The target is a VOC domain-containing protein, or possibly one domain of it: MEKLIHSILAVFPTPNIEETAKYYNEVMGFRMVKYLDVKEPHICLYRDRVEIILTKANSEKIYTNRELYGYGEDSYFITDNQEALQNEFISKGAKIVRPLHITDYNNLEFVLEDIDGRWIAFGMKQK

The starting design is a 74-residue minibinder: MTVELVFRSLEALERFFEELEPELAAALKEIIARSKNAVLKVTADSATLRFEPLESEYERFWRVYNAIEERDRQ

This is the structural model for those sequences.
């Protein structure tokens, strides 16, 4: 029997899809596939089981959950290799806004800020 | 439509193709071989495979490439 919803991916608007893609590639190790010379150019980013679609925003500023609503990350990536991943990202120049810690809801996670100001958490529920 | 497969190095590009299932690798290579304006550009910090799939092969390209990337989601 086939599942009806197979997975989810993130769609990240950005002022500049090539500049943001370069950041995700160099800092967070995503591979990219660019789709150009079309009505709506976009870049797909791939790492492990994660896909992100970068689309051209009609704004020069990306407004984040913290800015609009006073709370929250903009995305949460599931990983049980949090320490190794944080060390990799730091070695590549990532801006870690919340170093690896255990949350009140028992997640082991860290949070980085991407080139567009998004807060992206990397973690997993313990137990 | 112009597609660019962008890798951190030529070695990374070669590993990507080596790690594909043979049928998916063959299909992707056929689509690129039949495409227009295919070029491999290698710089100090990237290797880019750029091509324009034939319009008649867009659906096949999407199906093949989605299968390639979905394997990591098993």
């Amino acid at each position: 029997m086939e599942k009806l919803i197979h997975s989810i991916l993130a769609v990240f608007p950005t002022p500049n899809i090539e500049e943001t893609a370069k950041y995700y590639n160099e800092v967070m190790g995503f591979r990219m596939v660019k789709y150009l010379d079309v009505k709506e150019p976009h870049i797909c980013l791939y790492r492990d089981r994660v896909e992100i679609i970068l689309t051209k925003a009609n704004s020069e500023k990306i407004y984040t959950n913290r800015e609009l609503y006073g709370y929250g990350e903009d995305s949460y990536f599931i990983t049980d290799n949090q320490e190794a991943l944080q060390n990799e990202f730091i070695s590549k120049g990532a801006k870690i806004v919340r170093p690896l810690h255990i949350t009140d809801y028992n997640n082991l996670e860290f949070v980085l800020e991407d080139i567009d100001g998004r807060w992206i958490a990397f973690g997993m529920k313990q137990k | 439509m112009t597609v660019e497969l962008v890798f951190r190095s030529l070695e990374a590009l070669e590993r990507f193709f080596e790690e594909l299932e043979p049928e998916l690798a063959a299909a992707l290579k056929e689509i690129i071989a039949r495409s227009k304006n295919a070029v491999l550009k290698v710089t100090a910090d990237s290797a880019t495979l750029r091509f324009e799939p034939l319009e008649s092969e867009y659906e096949r390209f999407w199906r093949v490439y989605n299968a390639i990337e979905e394997r990591d989601r098993q």

The site centres on a target strand running from Arg31 to Leu36, with Asn25, Asp37, Val38, Tyr46 and Arg49 nearby. The binder's first strand pairs with it, and the binder's first and third helices add side chains. Every structure and binding effect described here is computed, not measured. Each trial swaps binder residues in the baseline, the best design so far.

Problem: Binder Val3 rests against target Tyr35. What does V3T do?

Solution: It ranks far worse, and no reliable pose emerges. Threonine has valine's shape, but its hydroxyl probably suits this nonpolar contact poorly.

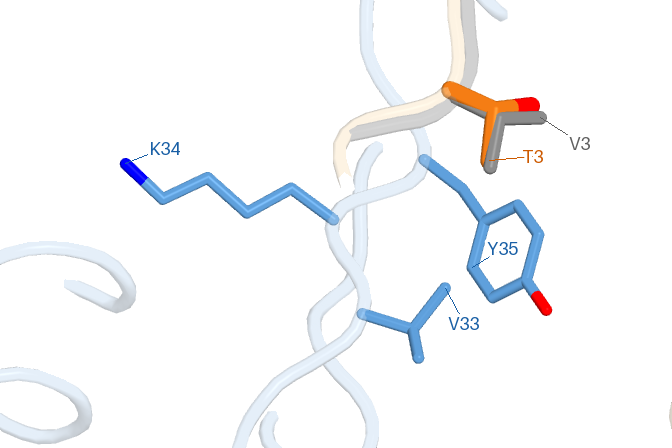
V3T near target Val33, Lys34 and Tyr35, with the old side chain gray, the new one orange and target residues blue. The close-ups each come from a single predicted structure, whose polar contacts are dashed; the discussion ignores those that don't recur across predictions.

Problem: Binder Thr2 pairs backbones with target Leu36 and hydrogen-bonds to target Asp37, touching both. How does T2D fare?

Solution: Predicted affinity falls steeply, and the binder's placement becomes uncertain. The new carboxylate is likely repelled by Asp37.

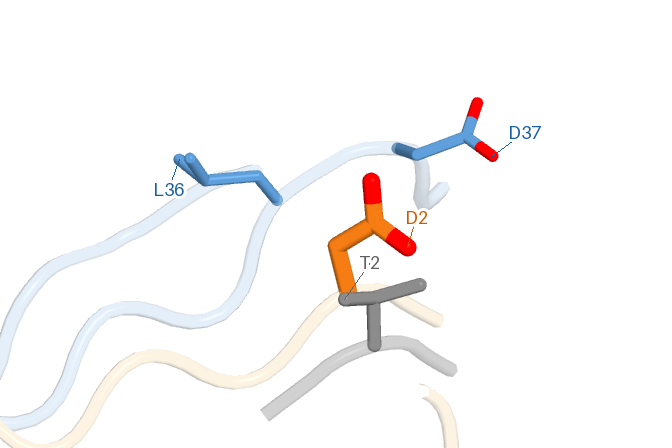
T2D with target Leu36 and Asp37.

Problem: Binder Val6 pairs backbones with target Met32 and lies against Met32 and Lys34. What follows from V6A?

Solution: The variant scores far below the baseline. Alanine keeps the Met32 contacts but misses Lys34, and binder Glu4 leaves target Leu36. Contacts gained elsewhere apparently cannot replace valine's fit.

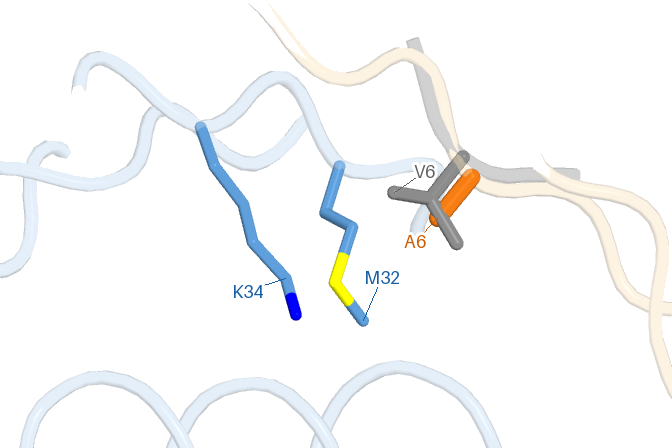
V6A with target Met32 and Lys34.

Problem: Binder Phe7 leans on target Arg31. What happens with F7Y?

Solution: It comes out far behind in the prediction, without a dependable pose. The added hydroxyl may lack room or a partner.

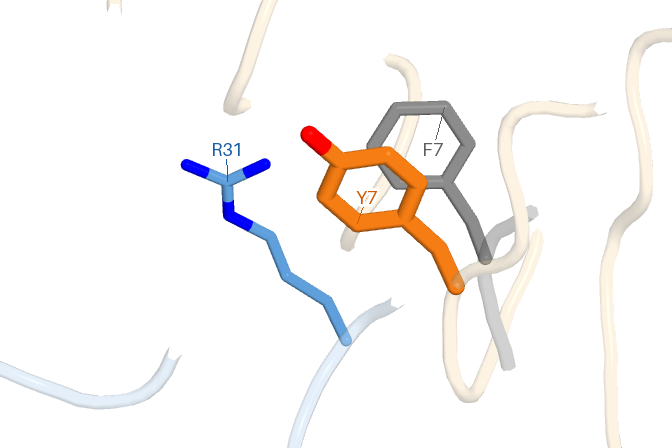
F7Y with target Arg31.

Problem: Besides Phe7, binder Glu69 meets target Arg31, forming a salt bridge while touching target Tyr46. What about F7A with E69L?

Solution: The pair ranks worse. The binder shifts, with Ala7 grazing target Leu36 and Asp37, and Leu69 meeting target Lys34. Removing these Arg31 partners together may unseat the original pose.

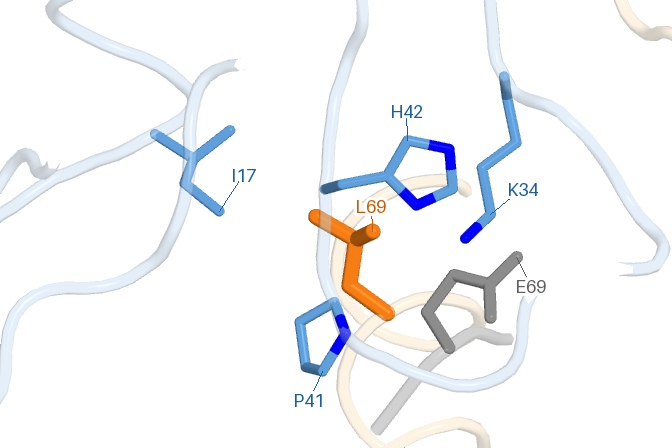
E69L with target Ile17, Lys34, Pro41 and His42.

Problem: Binder Arg8 hydrogen-bonds to the backbone of target Asn25 and lies near target Lys92. How does R8K compare?

Solution: Predicted affinity rises, and this becomes the baseline. Lysine keeps the hydrogen bond without the close approach to Lys92, which probably eases repulsion between positive charges.

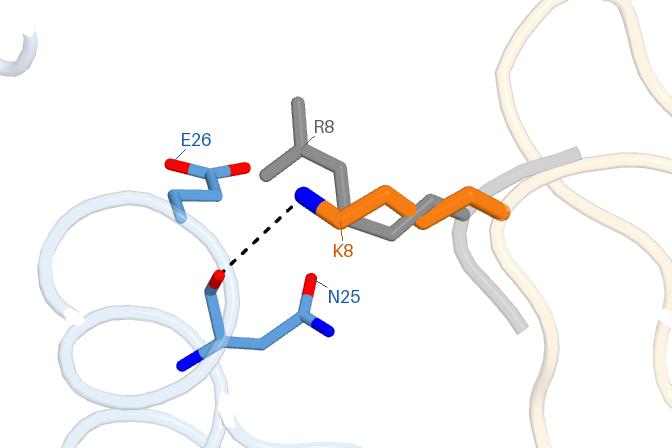
R8K with target Asn25 and Glu26.

Problem: Binder Leu5 contacts target Val33, and binder Phe16 contacts target Arg31. Where do L5A and F16M lead?

Solution: Together they rank far worse, leaving no convincing pose. Lost nonpolar bulk is a plausible cause, though either swap could be responsible.

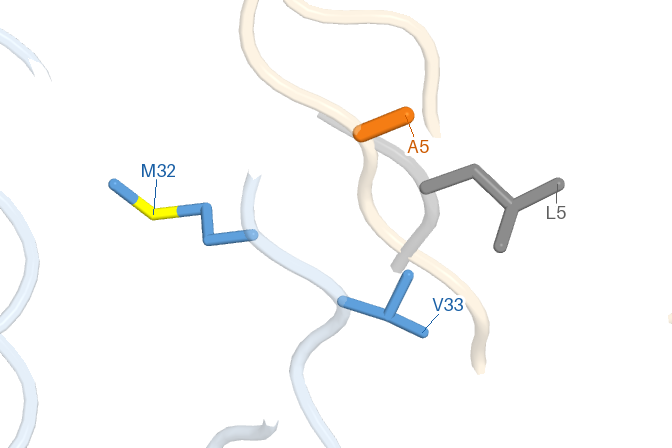
L5A with target Met32 and Val33.

Problem: Binder Lys8 bonds to target Asn25, while binder Tyr65 hydrogen-bonds to target Arg31 and covers Val33 and Tyr46. What do K8R and Y65L do?

Solution: Predicted affinity drops sharply. Arg8 only brushes Asn25, Leu65 only brushes target Tyr35, and binder Phe61 loses Tyr35. Arginine already ranked below lysine, and losing tyrosine's ring and hydroxyl probably adds to the cost.

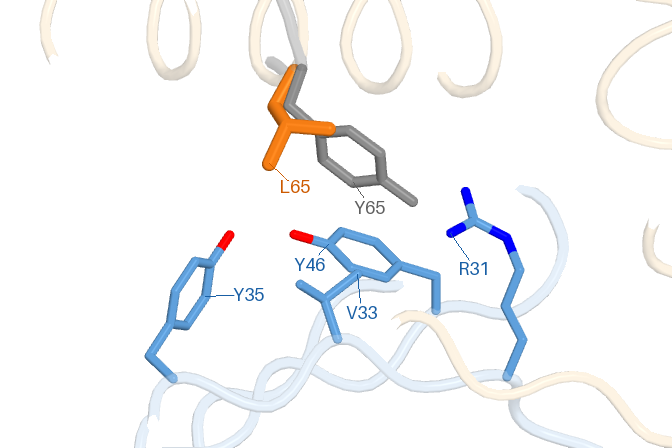
Y65L with target Arg31, Val33, Tyr35 and Tyr46.

Problem: Binder Thr2 hydrogen-bonds to target Asp37, and binder Phe16 touches target Arg31. How do T2L and F16Y fare?

Solution: They score far below the baseline. Both keep their packing, but Leu2 cannot bond to Asp37 through its side chain, and binder Glu4 loses target Leu36. The missing bond may matter, though Tyr16 could share the blame.

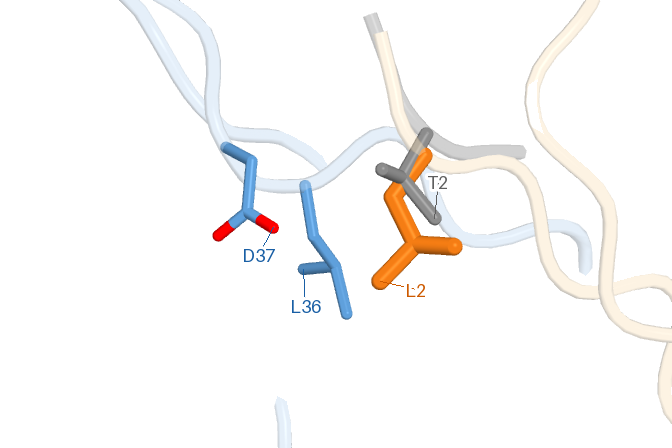
T2L with target Leu36 and Asp37.

Problem: Binder Phe16 sits against target Arg31, and binder Trp62 against target Tyr35. What comes of F16L with W62R?

Solution: This trial comes out behind in the prediction. Arg62 keeps Tyr35 and adds a hydrogen bond to target His42, but Leu16 makes no lasting contact, and binder Phe7 and Tyr65 lose their hold on Arg31. The losses around Arg31 seem to outweigh the gain.

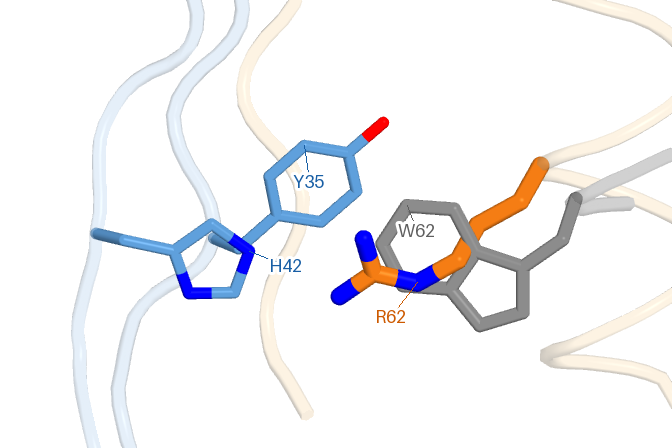
W62R with target Tyr35 and His42.

Problem: Binder Glu69 forms a salt bridge with target Arg31 and touches Tyr46. What does E69I do alone?

Solution: It ranks far worse. Isoleucine still reaches Tyr46, but the bridge is gone, and binder Phe7 and Phe16 also lose Arg31. Glutamate may hold that arginine where the rings can meet it.

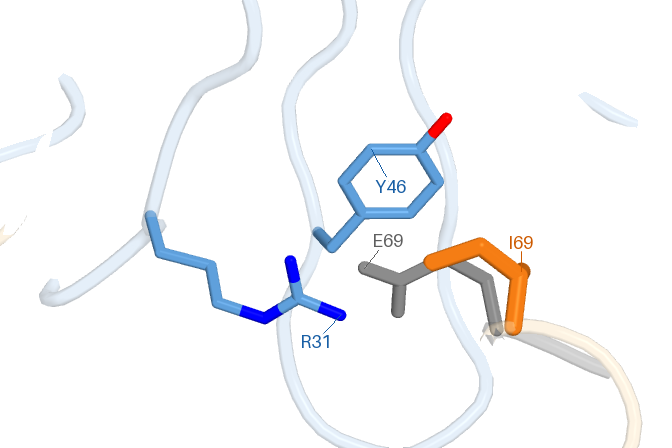
E69I with target Arg31 and Tyr46.

Problem: Binder Phe61 lies against target Tyr35, while binder Gln74 has no lasting target contact. What about F61Y with Q74Y?

Solution: The pair scores above the baseline and replaces it. Tyr61 keeps the packing and adds a hydrogen bond to Tyr35, while Tyr74 just grazes target His6. The new bond is the likelier explanation, but the swaps are not tested separately.

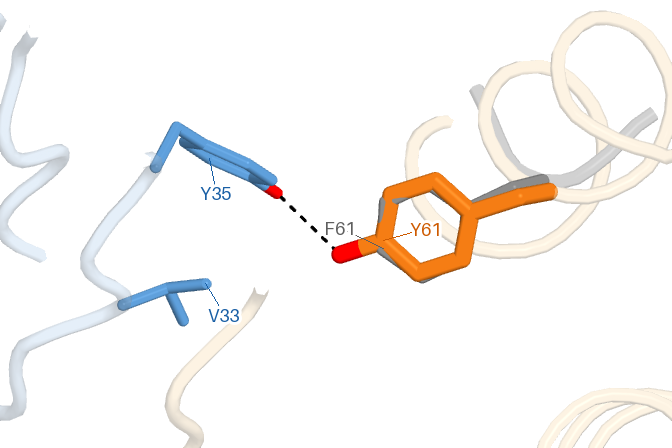
F61Y with target Val33 and Tyr35.

Problem: Binder Glu4 pairs backbones and charges with target Lys34 and touches Leu36, while binder Glu69 bridges to target Arg31. What follows from E4N and E69D?

Solution: Predicted affinity falls a long way, with no trustworthy pose. Asparagine lacks the charge and aspartate has less reach, so both salt bridges may suffer.

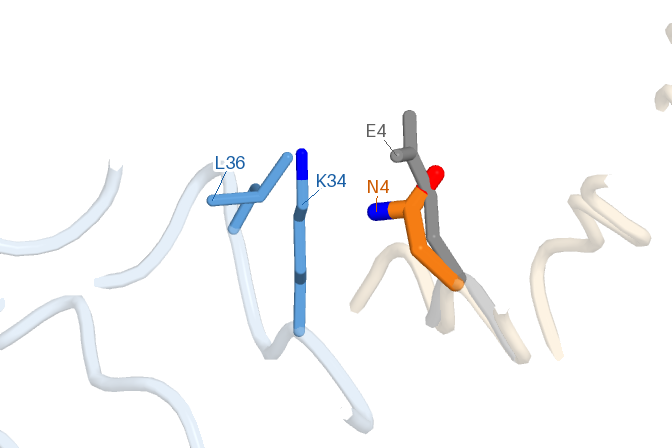
E4N with target Lys34 and Leu36.

Problem: Binder Val6 sits against target Met32 and Lys34. How does V6R compare?

Solution: It ranks far worse, and the pose is unresolved. A long, positive side chain may crowd the site and repel Lys34. With alanine also ranking poorly, a medium nonpolar residue seems to fit best.

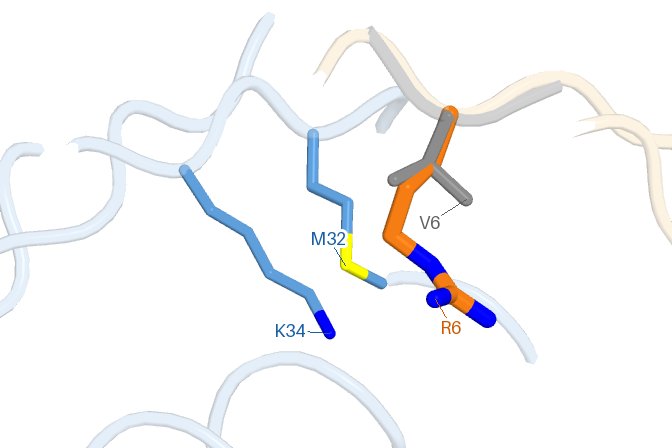
V6R with target Met32 and Lys34.

Problem: Binder Glu4 bridges to target Lys34 and touches Leu36, and binder Lys8 now hydrogen-bonds to both backbone and side chain of target Asn25. What do E4D and K8F do?

Solution: The variant scores below the baseline. Asp4 keeps the backbone pairing but loses the bridge and Leu36, and binder Thr2 also slips off Leu36. Phe8 lies against target Asn25, Gly29 and Phe30, but this packing apparently cannot offset the lost polar contacts.

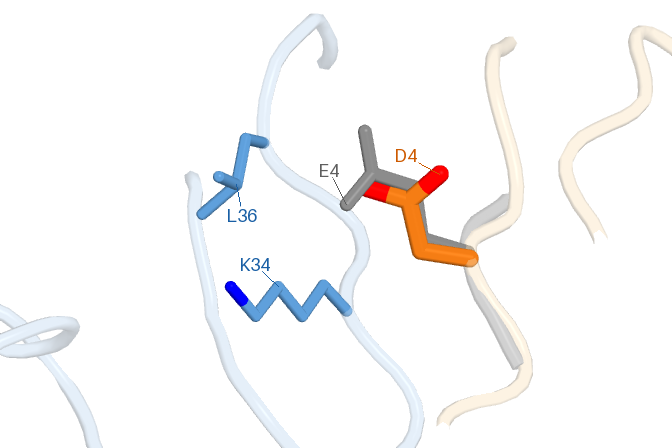
E4D with target Lys34 and Leu36.

Problem: Binder Leu5 touches target Val33, and binder Glu69 pairs with target Arg31. Where do L5K and E69Q lead?

Solution: They come out far behind in the prediction, with no credible pose. One puts charge at a nonpolar contact and the other removes it from a salt bridge, so either could be the cause.

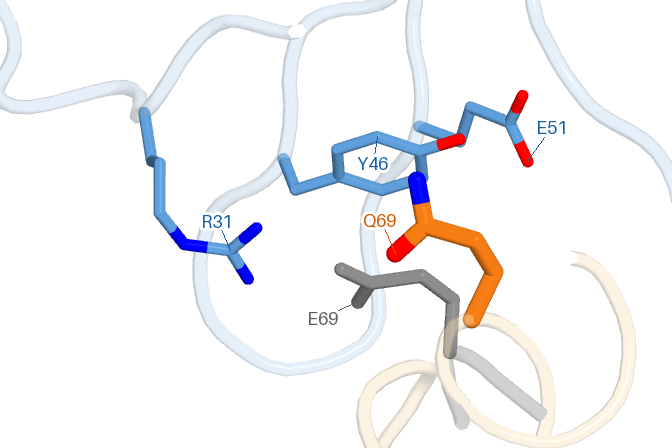
E69Q with target Arg31, Tyr46 and Glu51.

Problem: Binder Arg71 has no lasting target contact, and binder Tyr74 only skims target His6. What happens with R71K and Y74K?

Solution: The ranking is about level, so the baseline stays. Lys71 remains free of the target, Lys74 makes a backbone hydrogen bond to target Arg49, and binder Arg50 gains a salt bridge with target Asp37. These additions bring no clear benefit, and the tail seems tolerant of change.

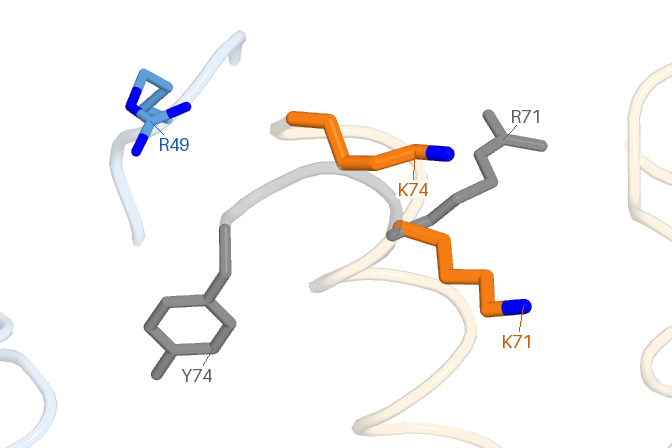
Y74K and R71K with target Arg49.

Problem: Binder Tyr61 both touches and hydrogen-bonds to target Tyr35. How does Y61M fare?

Solution: Predicted affinity falls heavily. Met61 makes no stable contact, binder Trp62 loses Tyr35, and binder Phe7 loses target Arg31. An aromatic ring here probably helps seat its neighbours too.

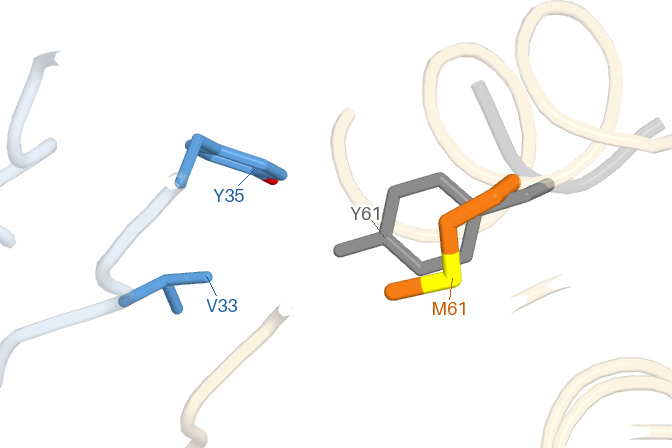
Y61M with target Val33 and Tyr35.

Problem: Binder Met1 lies against target Tyr35 and Val38. What does M1Q do?

Solution: It ranks far worse and yields no well-defined pose. Glutamine is similar in length but polar, so it probably covers this nonpolar patch poorly.

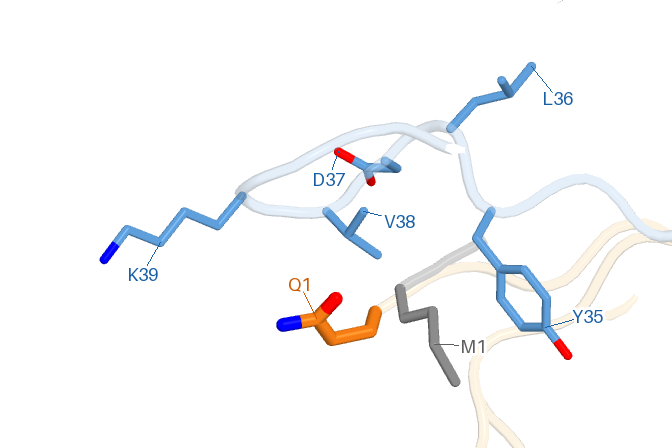
M1Q with target Tyr35, Leu36, Asp37, Val38 and Lys39.

The best design carries R8K, F61Y and Q74Y, ranks far better than the start, and has a confidently predicted interface: MTVELVFKSLEALERFFEELEPELAAALKEIIARSKNAVLKVTADSATLRFEPLESEYERYWRVYNAIEERDRY

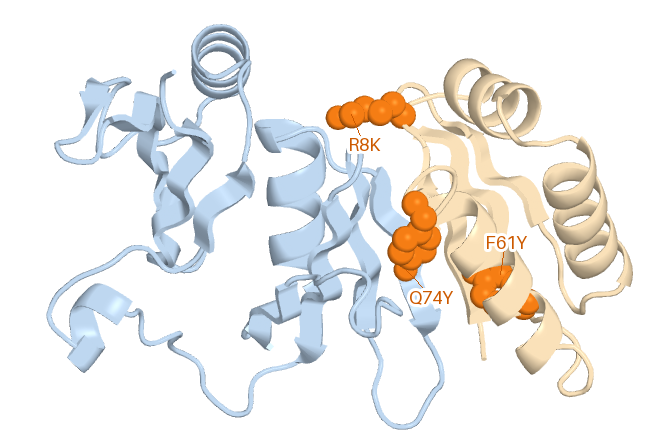
The final complex, with the target pale blue, the binder pale orange and side chains that differ from the start as orange spheres.

The predictions favor a binder strand paired with target Met32, Lys34 and Leu36. Along it they favor nonpolar Met1, Val3 and Val6, a hydroxyl on Thr2 for target Asp37, and, judging from combined swaps, nonpolar Leu5 and a full-length Glu4 for target Lys34. In the following loop, lysine at position 8 is preferred to arginine for reaching target Asn25.

Target Arg31 is best served by the charge of binder Glu69, with the rings of Phe7, Phe16 and Tyr65 around it. Target Tyr35 appears to want aromatic neighbours at binder positions 61 and 62, probably with a hydroxyl at 61. Binder positions 71 and 74 look more permissive.

The predictions weigh against polar groups at the strand's nonpolar contacts, a hydroxyl on Phe7, an acid beside target Asp37, a very small or a long positive residue at position 6, and shortening or neutralizing the binder's interface glutamates.